The surface covered here is a group of helices and nearby loops on a tetratricopeptide repeat-containing protein from Alicyclobacillus. It mixes hydrophobic side chains with asparagines and an arginine, and the binder is a nanobody.

Target sequence: MPANITNQTTSANVAGKAPSVSSNGHGGLIVGGEAYGGQDNLAKYEKAADAHPSDAHAQIQAGISAYVNGDMQKAIRYYKKAISDDPKNVIPYNNLGNVYYRGLKQPKEALQYYQKATQVDPSYGFGWLNLGLCELDLGDKSAAKAAFQQGLSKVSKSDPLYKSFQDNLKKLS

Starting nanobody: QLQLVESGGGLVQAGGSMRLSCAASRNIDYYTMGWHRQAPGKQRELVAKILFDSPDYADSVKGRFTISRDNTKNTVYLQMNSLKVEDTAVYYCAARFVGDPLFYWGQGTQVTVSS

Folding the sequences together gives this model.
């Protein structure tokens, strides 16, 4: 369940399962990176989300499926619904950032969502990393440095992101 | 639109070694790179992944396989030693930008380990 939400390669629930529809070779977009790719999977997740409008998890799953299938507007609608259902869940904020930044190529619009992700859960290290990378892309080295400094202070030294924050700070010094 | 192309697969005798390569079409600095495999009739399973310089391995391959990356060449490697017949599978390179659920996959390369 939560293991299907974004980022983490945990158990086989989100990524790493056998492709379900088209095989390899679509720029790495395997339809069926666990359950999300392909129109059949999108329809399944949409049906579940629409039937359960107060279930934030269902909304997030539909948003992920829409995003990986390239439908950015559907992804936005479902992620915003998830936020309405559970405003303390960091995942849809971060994922909206991804939609705007990488999906729509709108890093300025993405910024607000990554900022909100870091506010909702300051221990969510990917939020700080995405924020800082987005700020660098926009040319704001000062803001990016601040984000990487925050990320460094919020993750444990054993977290792989710890070294990434250190390296990014070195590149900016 | 990250594209991944695997190479290096083929036929090898049990106990032998093989190195797989995965060339990415652009910069991989902020991607978790990985190798997954799918044997006939089985689900695709994670073999190894690497985020920055932090590798992680499936229990079945620990001590035998090594994942590494050369970001200057946008390339990821899987060194496979002490190969067993049960390592026979199609091996897929995978990439996932940090904090993003989207996976990019290569087309796969066949590894066949004969006894």

All structures and binding effects below come from computation, with nothing measured. Residues are numbered sequentially along each chain, not by an antibody scheme. Every swap is in the nanobody, and each variant is built on, and compared with, the best design so far.

The Arg96Gln variant is predicted to bind more tightly than the starting design. Neither side chain at this CDR3 position holds a steady contact with the target at this stage, so although the pose shifts, the contacts do not explain the gain. Gln96 is carried forward.

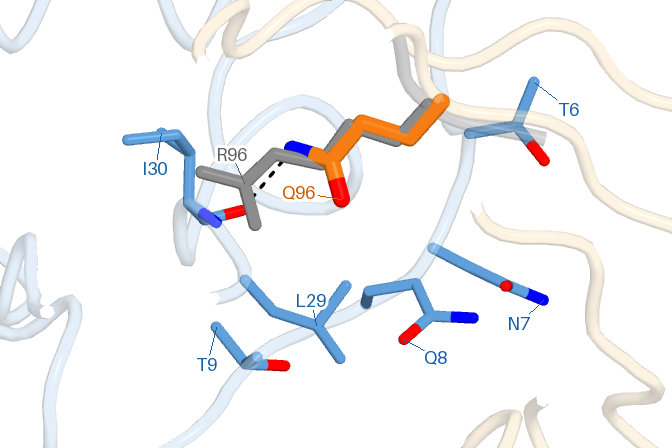
Arg96Gln near target Asn7, Gln8 and Thr9, with the old side chain gray, the new one orange and target residues blue. Each close-up shows one of several predicted models, with close polar atoms joined by dashes; only those that persist from model to model count as bonds in the text.

In brief, the prediction for Ser54Glu is much worse. Ser54, in CDR2, rests against target Pro160, and with glutamate the nanobody cannot be placed reliably. A long, charged side chain probably fits poorly beside that nonpolar ring.

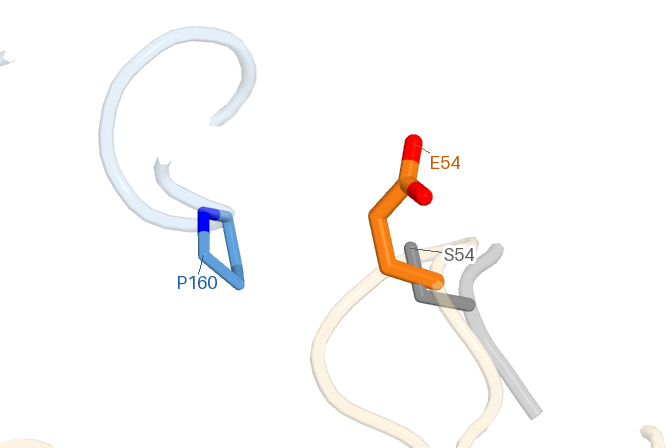
Ser54Glu beside target Pro160.

There is reason to expect that Phe52Ile makes binding far weaker. The CDR2 phenylalanine lies against target Pro160, Leu161 and Ser164, whereas isoleucine yields no dependable complex. Both are hydrophobic, so the ring's reach and flat face may be what matter.

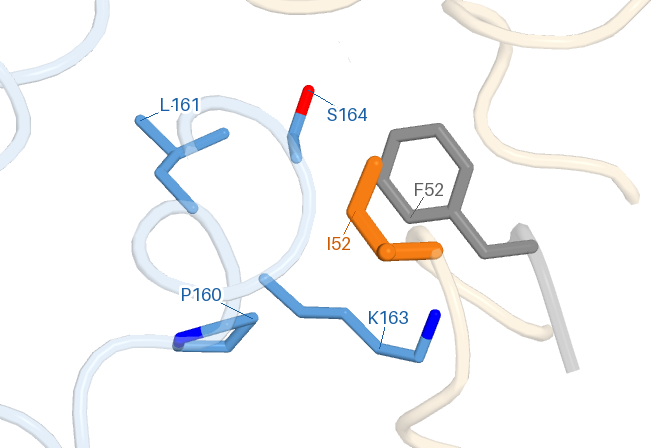
Phe52Ile with target Pro160, Leu161 and Ser164.

The Lys49Tyr + Phe97Ala variant is modelled as binding far less tightly than the best design so far. Lys49, in CDR2, has no lasting target contact, while Phe97, in CDR3, packs against target Arg102 and Leu133. The variant's placement is uncertain. Loss of the ring is a plausible cause, but the two swaps are not separated.

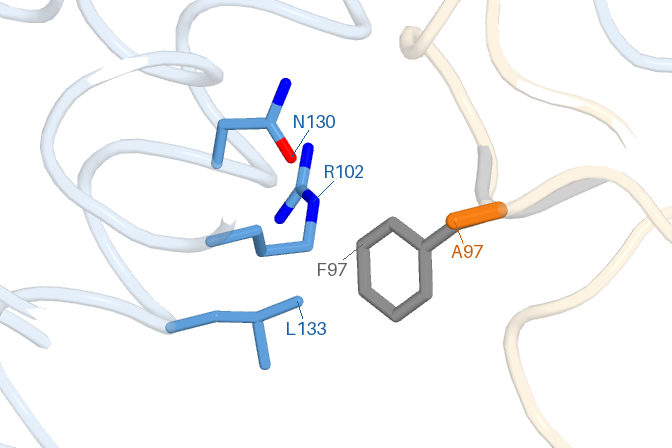
Phe97Ala laid onto the earlier design's pose, with target Arg102, Asn130 and Leu133.

Summed up, the computed verdict on Tyr30Ile is far worse. Tyr30, in CDR1, leans on target Leu129 and Leu133 and hydrogen-bonds to target Asn168. Isoleucine has neither the ring nor the hydroxyl, which may be why no convincing pose emerges.

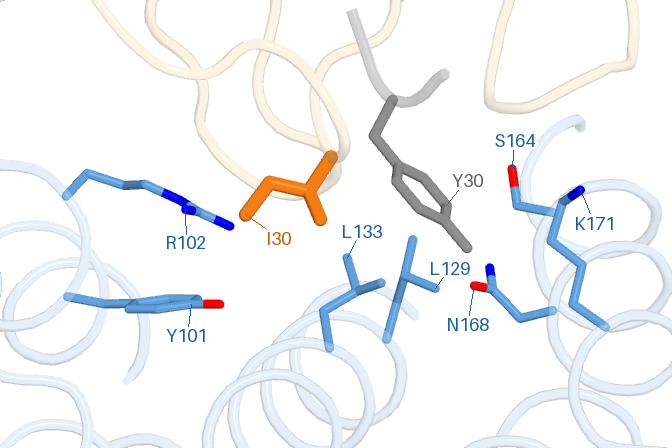
Tyr30Ile among target Leu129, Leu133 and Asn168.

We can expect Asp100Lys to weaken binding greatly. Asp100, in CDR3, hydrogen-bonds to target Tyr67, lies against target Asn98 and forms a salt bridge with target Arg102. Lysine leaves the binding mode unresolved, plausibly because it is longer and brings a positive charge toward the arginine.

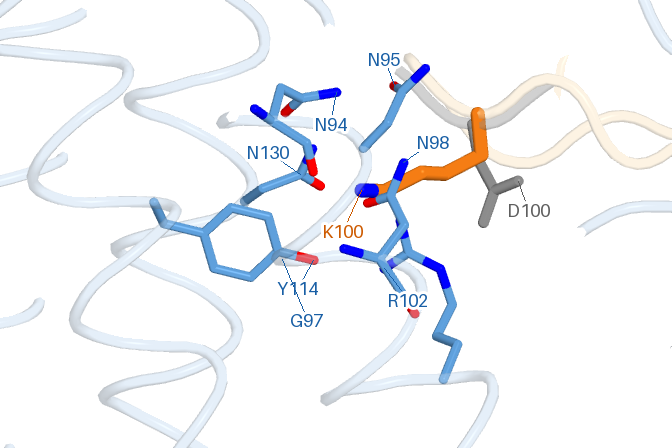
Asp100Lys laid onto the earlier design's pose, near target Asn94, Asn98 and Arg102.

The Tyr30Phe variant is predicted to hold the target far less tightly. This swap removes only the hydroxyl that bonds to target Asn168, keeping a ring that could cover the nearby leucines. Even so, no reliable pose remains, which suggests that the hydrogen bond is important.

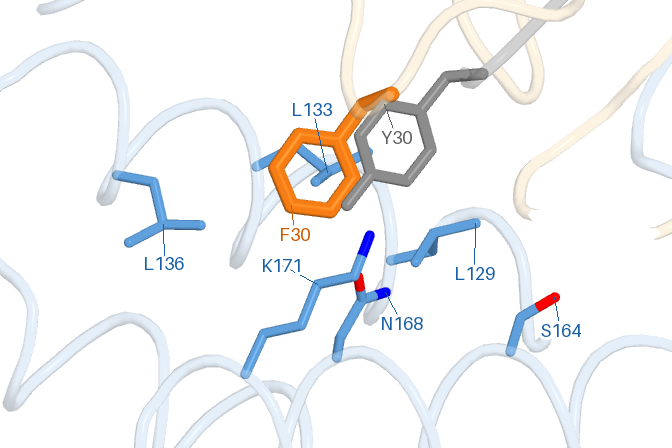
Tyr30Phe with target Leu129, Leu133 and Asn168.

The short prediction for Phe52Met + Gly99Leu is much worse, with no well-defined complex. Methionine takes the ring away from the patch around target Pro160. Leucine adds bulk in CDR3, where the Gly99 backbone hydrogen-bonds to target Asn94 and Asn98. Either change, or both, could be responsible.

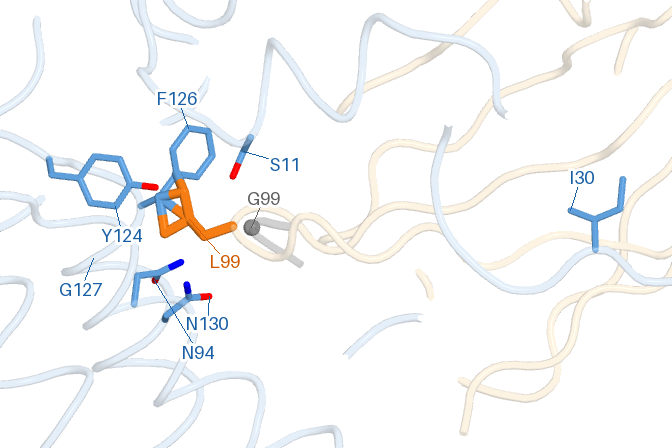
Gly99Leu near target Asn94, Phe126 and Asn130.

Asp100Phe is expected to make binding far weaker. Phenylalanine cannot reproduce the aspartate's hydrogen bond to target Tyr67 or its salt bridge with target Arg102, and the variant finds no clear position. Together with the lysine result, this suggests a site suited to a short, acidic side chain.

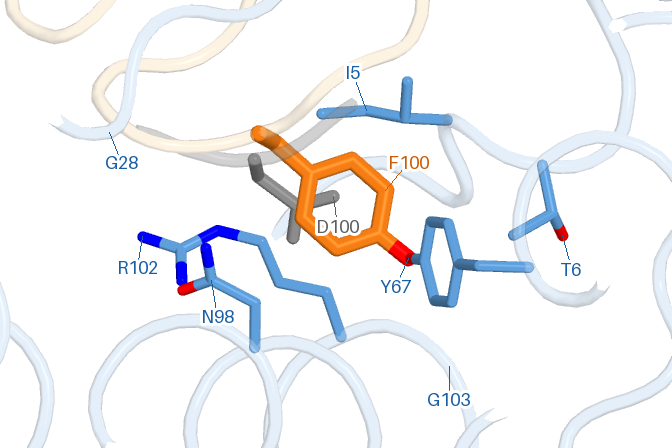
Asp100Phe with target Tyr67, Asn98 and Arg102.

The Gly99His variant is computed to bind far less tightly than the best design so far. Glycine's backbone bonds to target Asn94 and Asn98 give way to an uncertain pose. Since this swap comes alone, we can infer that the position has little room for a large side chain, or needs glycine's backbone flexibility.

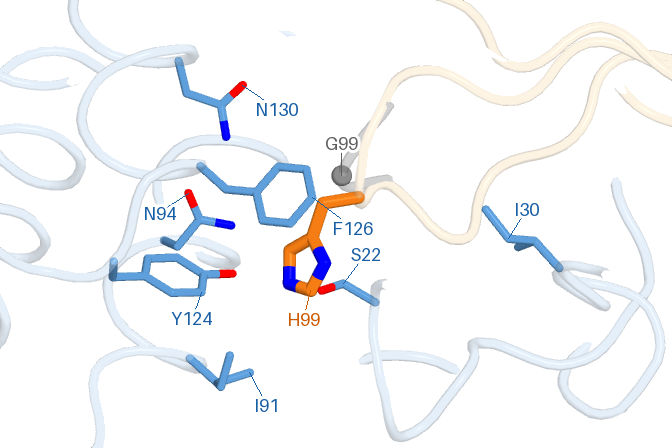
Gly99His near target Asn94, Tyr124 and Phe126.

Put briefly, Leu51Met is predicted to be far better. Leucine at this CDR2 position touches target Pro160, and methionine keeps that contact while also reaching target Phe126. Its longer, flexible chain probably bridges the two rings more easily. The pose also shifts: nanobody Trp105 now packs against target Ile30 and hydrogen-bonds to the target backbone at Ile30 and Gly32, which may contribute. Met51 is carried forward with Gln96.

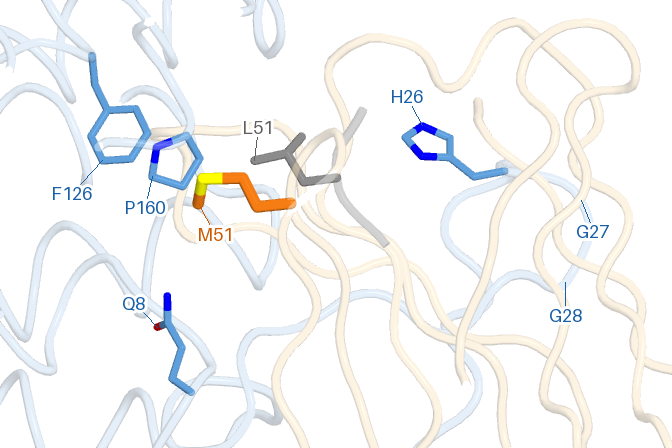
Leu51Met with target Gln8, Phe126 and Pro160.

There is reason to expect much weaker binding from Phe97Trp + Leu102Pro. Trp97 stays against target Arg102 and gains a hydrogen bond to target Asn130, but loses the phenylalanine's contact with target Leu133. Further along CDR3, Leu102 covers target Val31, Tyr67 and Val68, whereas proline makes no steady contact. The pose moves, and nanobody Phe103 and Tyr104 lose their contacts with the target loop from Val31 to Gly33. Proline's short reach and rigid backbone may be the cause, though this variant does not isolate it. The pair is dropped.

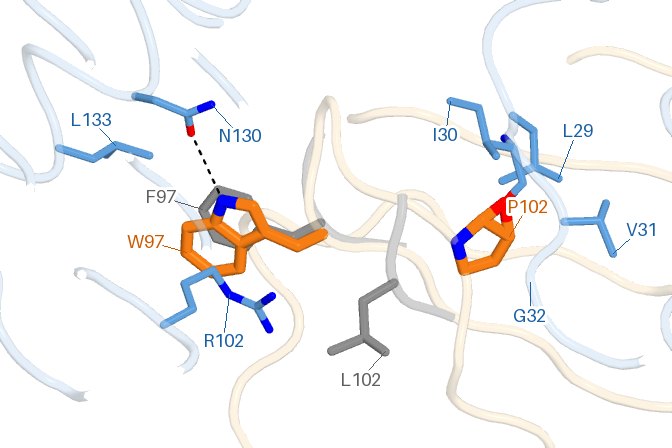
Phe97Trp + Leu102Pro with target Val31, Arg102, Asn130 and Leu133.

The Tyr30Leu variant binds far less tightly in the prediction, and its placement is unreliable. Leucine is chemically suited to target Leu129 and Leu133 but cannot hydrogen-bond to target Asn168. It shares that limitation with isoleucine and phenylalanine, so hydrophobic packing alone seems insufficient here.

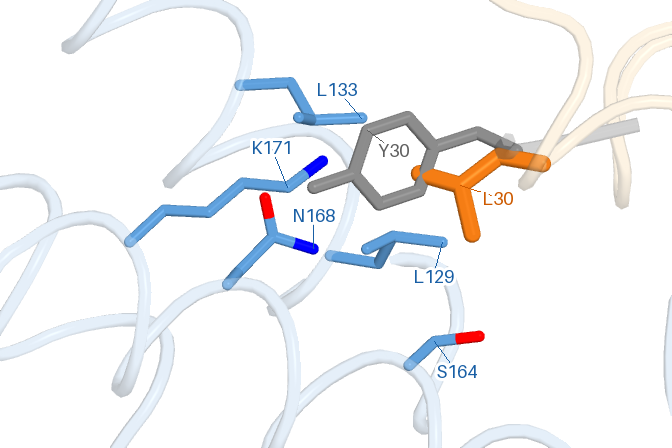
Tyr30Leu beside target Leu129, Leu133 and Asn168.

In a word, the prediction for Phe97Trp + Phe103Glu is better. This time Trp97 keeps the packing against both Arg102 and Leu133 of the target while adding the hydrogen bond to its Asn130, as an aromatic ring with an NH group can. In the same loop, Glu103 hydrogen-bonds to target Thr9, replacing the phenylalanine's contacts with target Gly32 and Gly33.

Elsewhere, nanobody Tyr31 gains a hydrogen bond to target Arg102, and the backbones of nanobody Val98 and Gly99 bond to target Asn130 and Asn7, respectively. The nanobody loses its Trp105 hydrogen bonds and its Asp100 salt bridge, so that bridge is apparently dispensable in this setting. Neither swap can take sole credit, but the result adds to the suspicion that proline caused the earlier loss. Both swaps are kept.

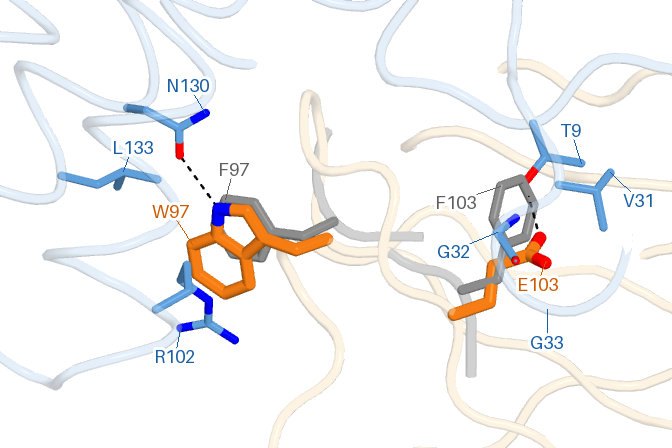
Phe97Trp + Phe103Glu with target Thr9, Gly32, Arg102, Asn130 and Leu133.

We can expect Pro101Ile + Glu103Ala to make binding weaker. Pro101, in CDR3, nestles against target Asn7, Ile64 and Tyr67, of which isoleucine retains only Ile64. Ala103 gives up the hydrogen bond to target Thr9 and only grazes target Val14. As the pose shifts, nanobody Asp100 gains a hydrogen bond to target Asn98, but nanobody Tyr30 slips off target Leu129. Lost packing and the lost polar contact may both matter, and neither swap is kept.

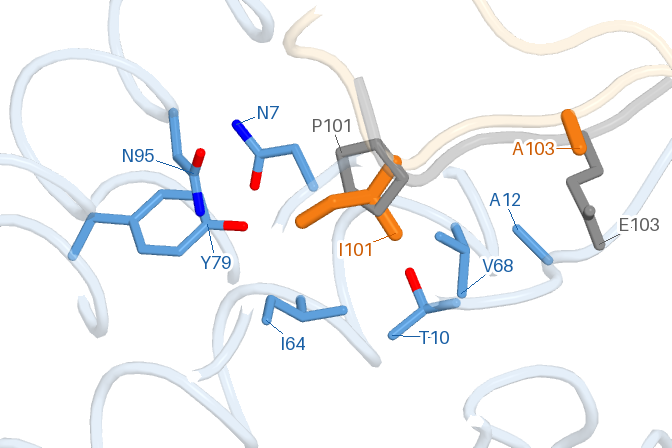
Pro101Ile + Glu103Ala near target Asn7, Ile64 and Val68.

The best design overall is Leu51Met + Arg96Gln + Phe97Trp + Phe103Glu. It is predicted to bind far better than the start, with a confidently modelled interface.

Its sequence: QLQLVESGGGLVQAGGSMRLSCAASRNIDYYTMGWHRQAPGKQRELVAKIMFDSPDYADSVKGRFTISRDNTKNTVYLQMNSLKVEDTAVYYCAAQWVGDPLEYWGQGTQVTVSS

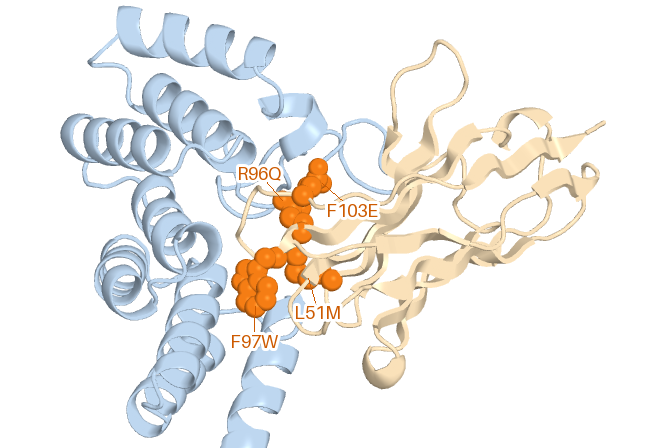
The whole final complex, with the target pale blue, the nanobody pale orange and the side chains that differ from the start as orange spheres.

What does this target want from a binder? In CDR1 and CDR2, the predictions favor a tyrosine at 30, whose ring covers target Leu129 and Leu133 while its hydroxyl reaches target Asn168. Around target Pro160, they favor a flexible methionine at 51, an aromatic phenylalanine at 52 and a small serine at 54.

In CDR3, they favor glycine at 99 against the target's asparagines and aspartate at 100 beside target Tyr67. Neutral glutamine is preferred to arginine at 96, and in the final complex it hydrogen-bonds to target Asn7 and Thr9. Paired swaps give less direct support to tryptophan at 97, proline at 101 and leucine at 102 for packing, and to glutamate at 103 for hydrogen bonding.

The changes to avoid, on these predictions, are removing the hydroxyl at 30 or the ring at 52, placing a long acidic side chain at 54, adding bulk at 99, making 100 positive or aromatic, and probably putting alanine at 97 or proline at 102.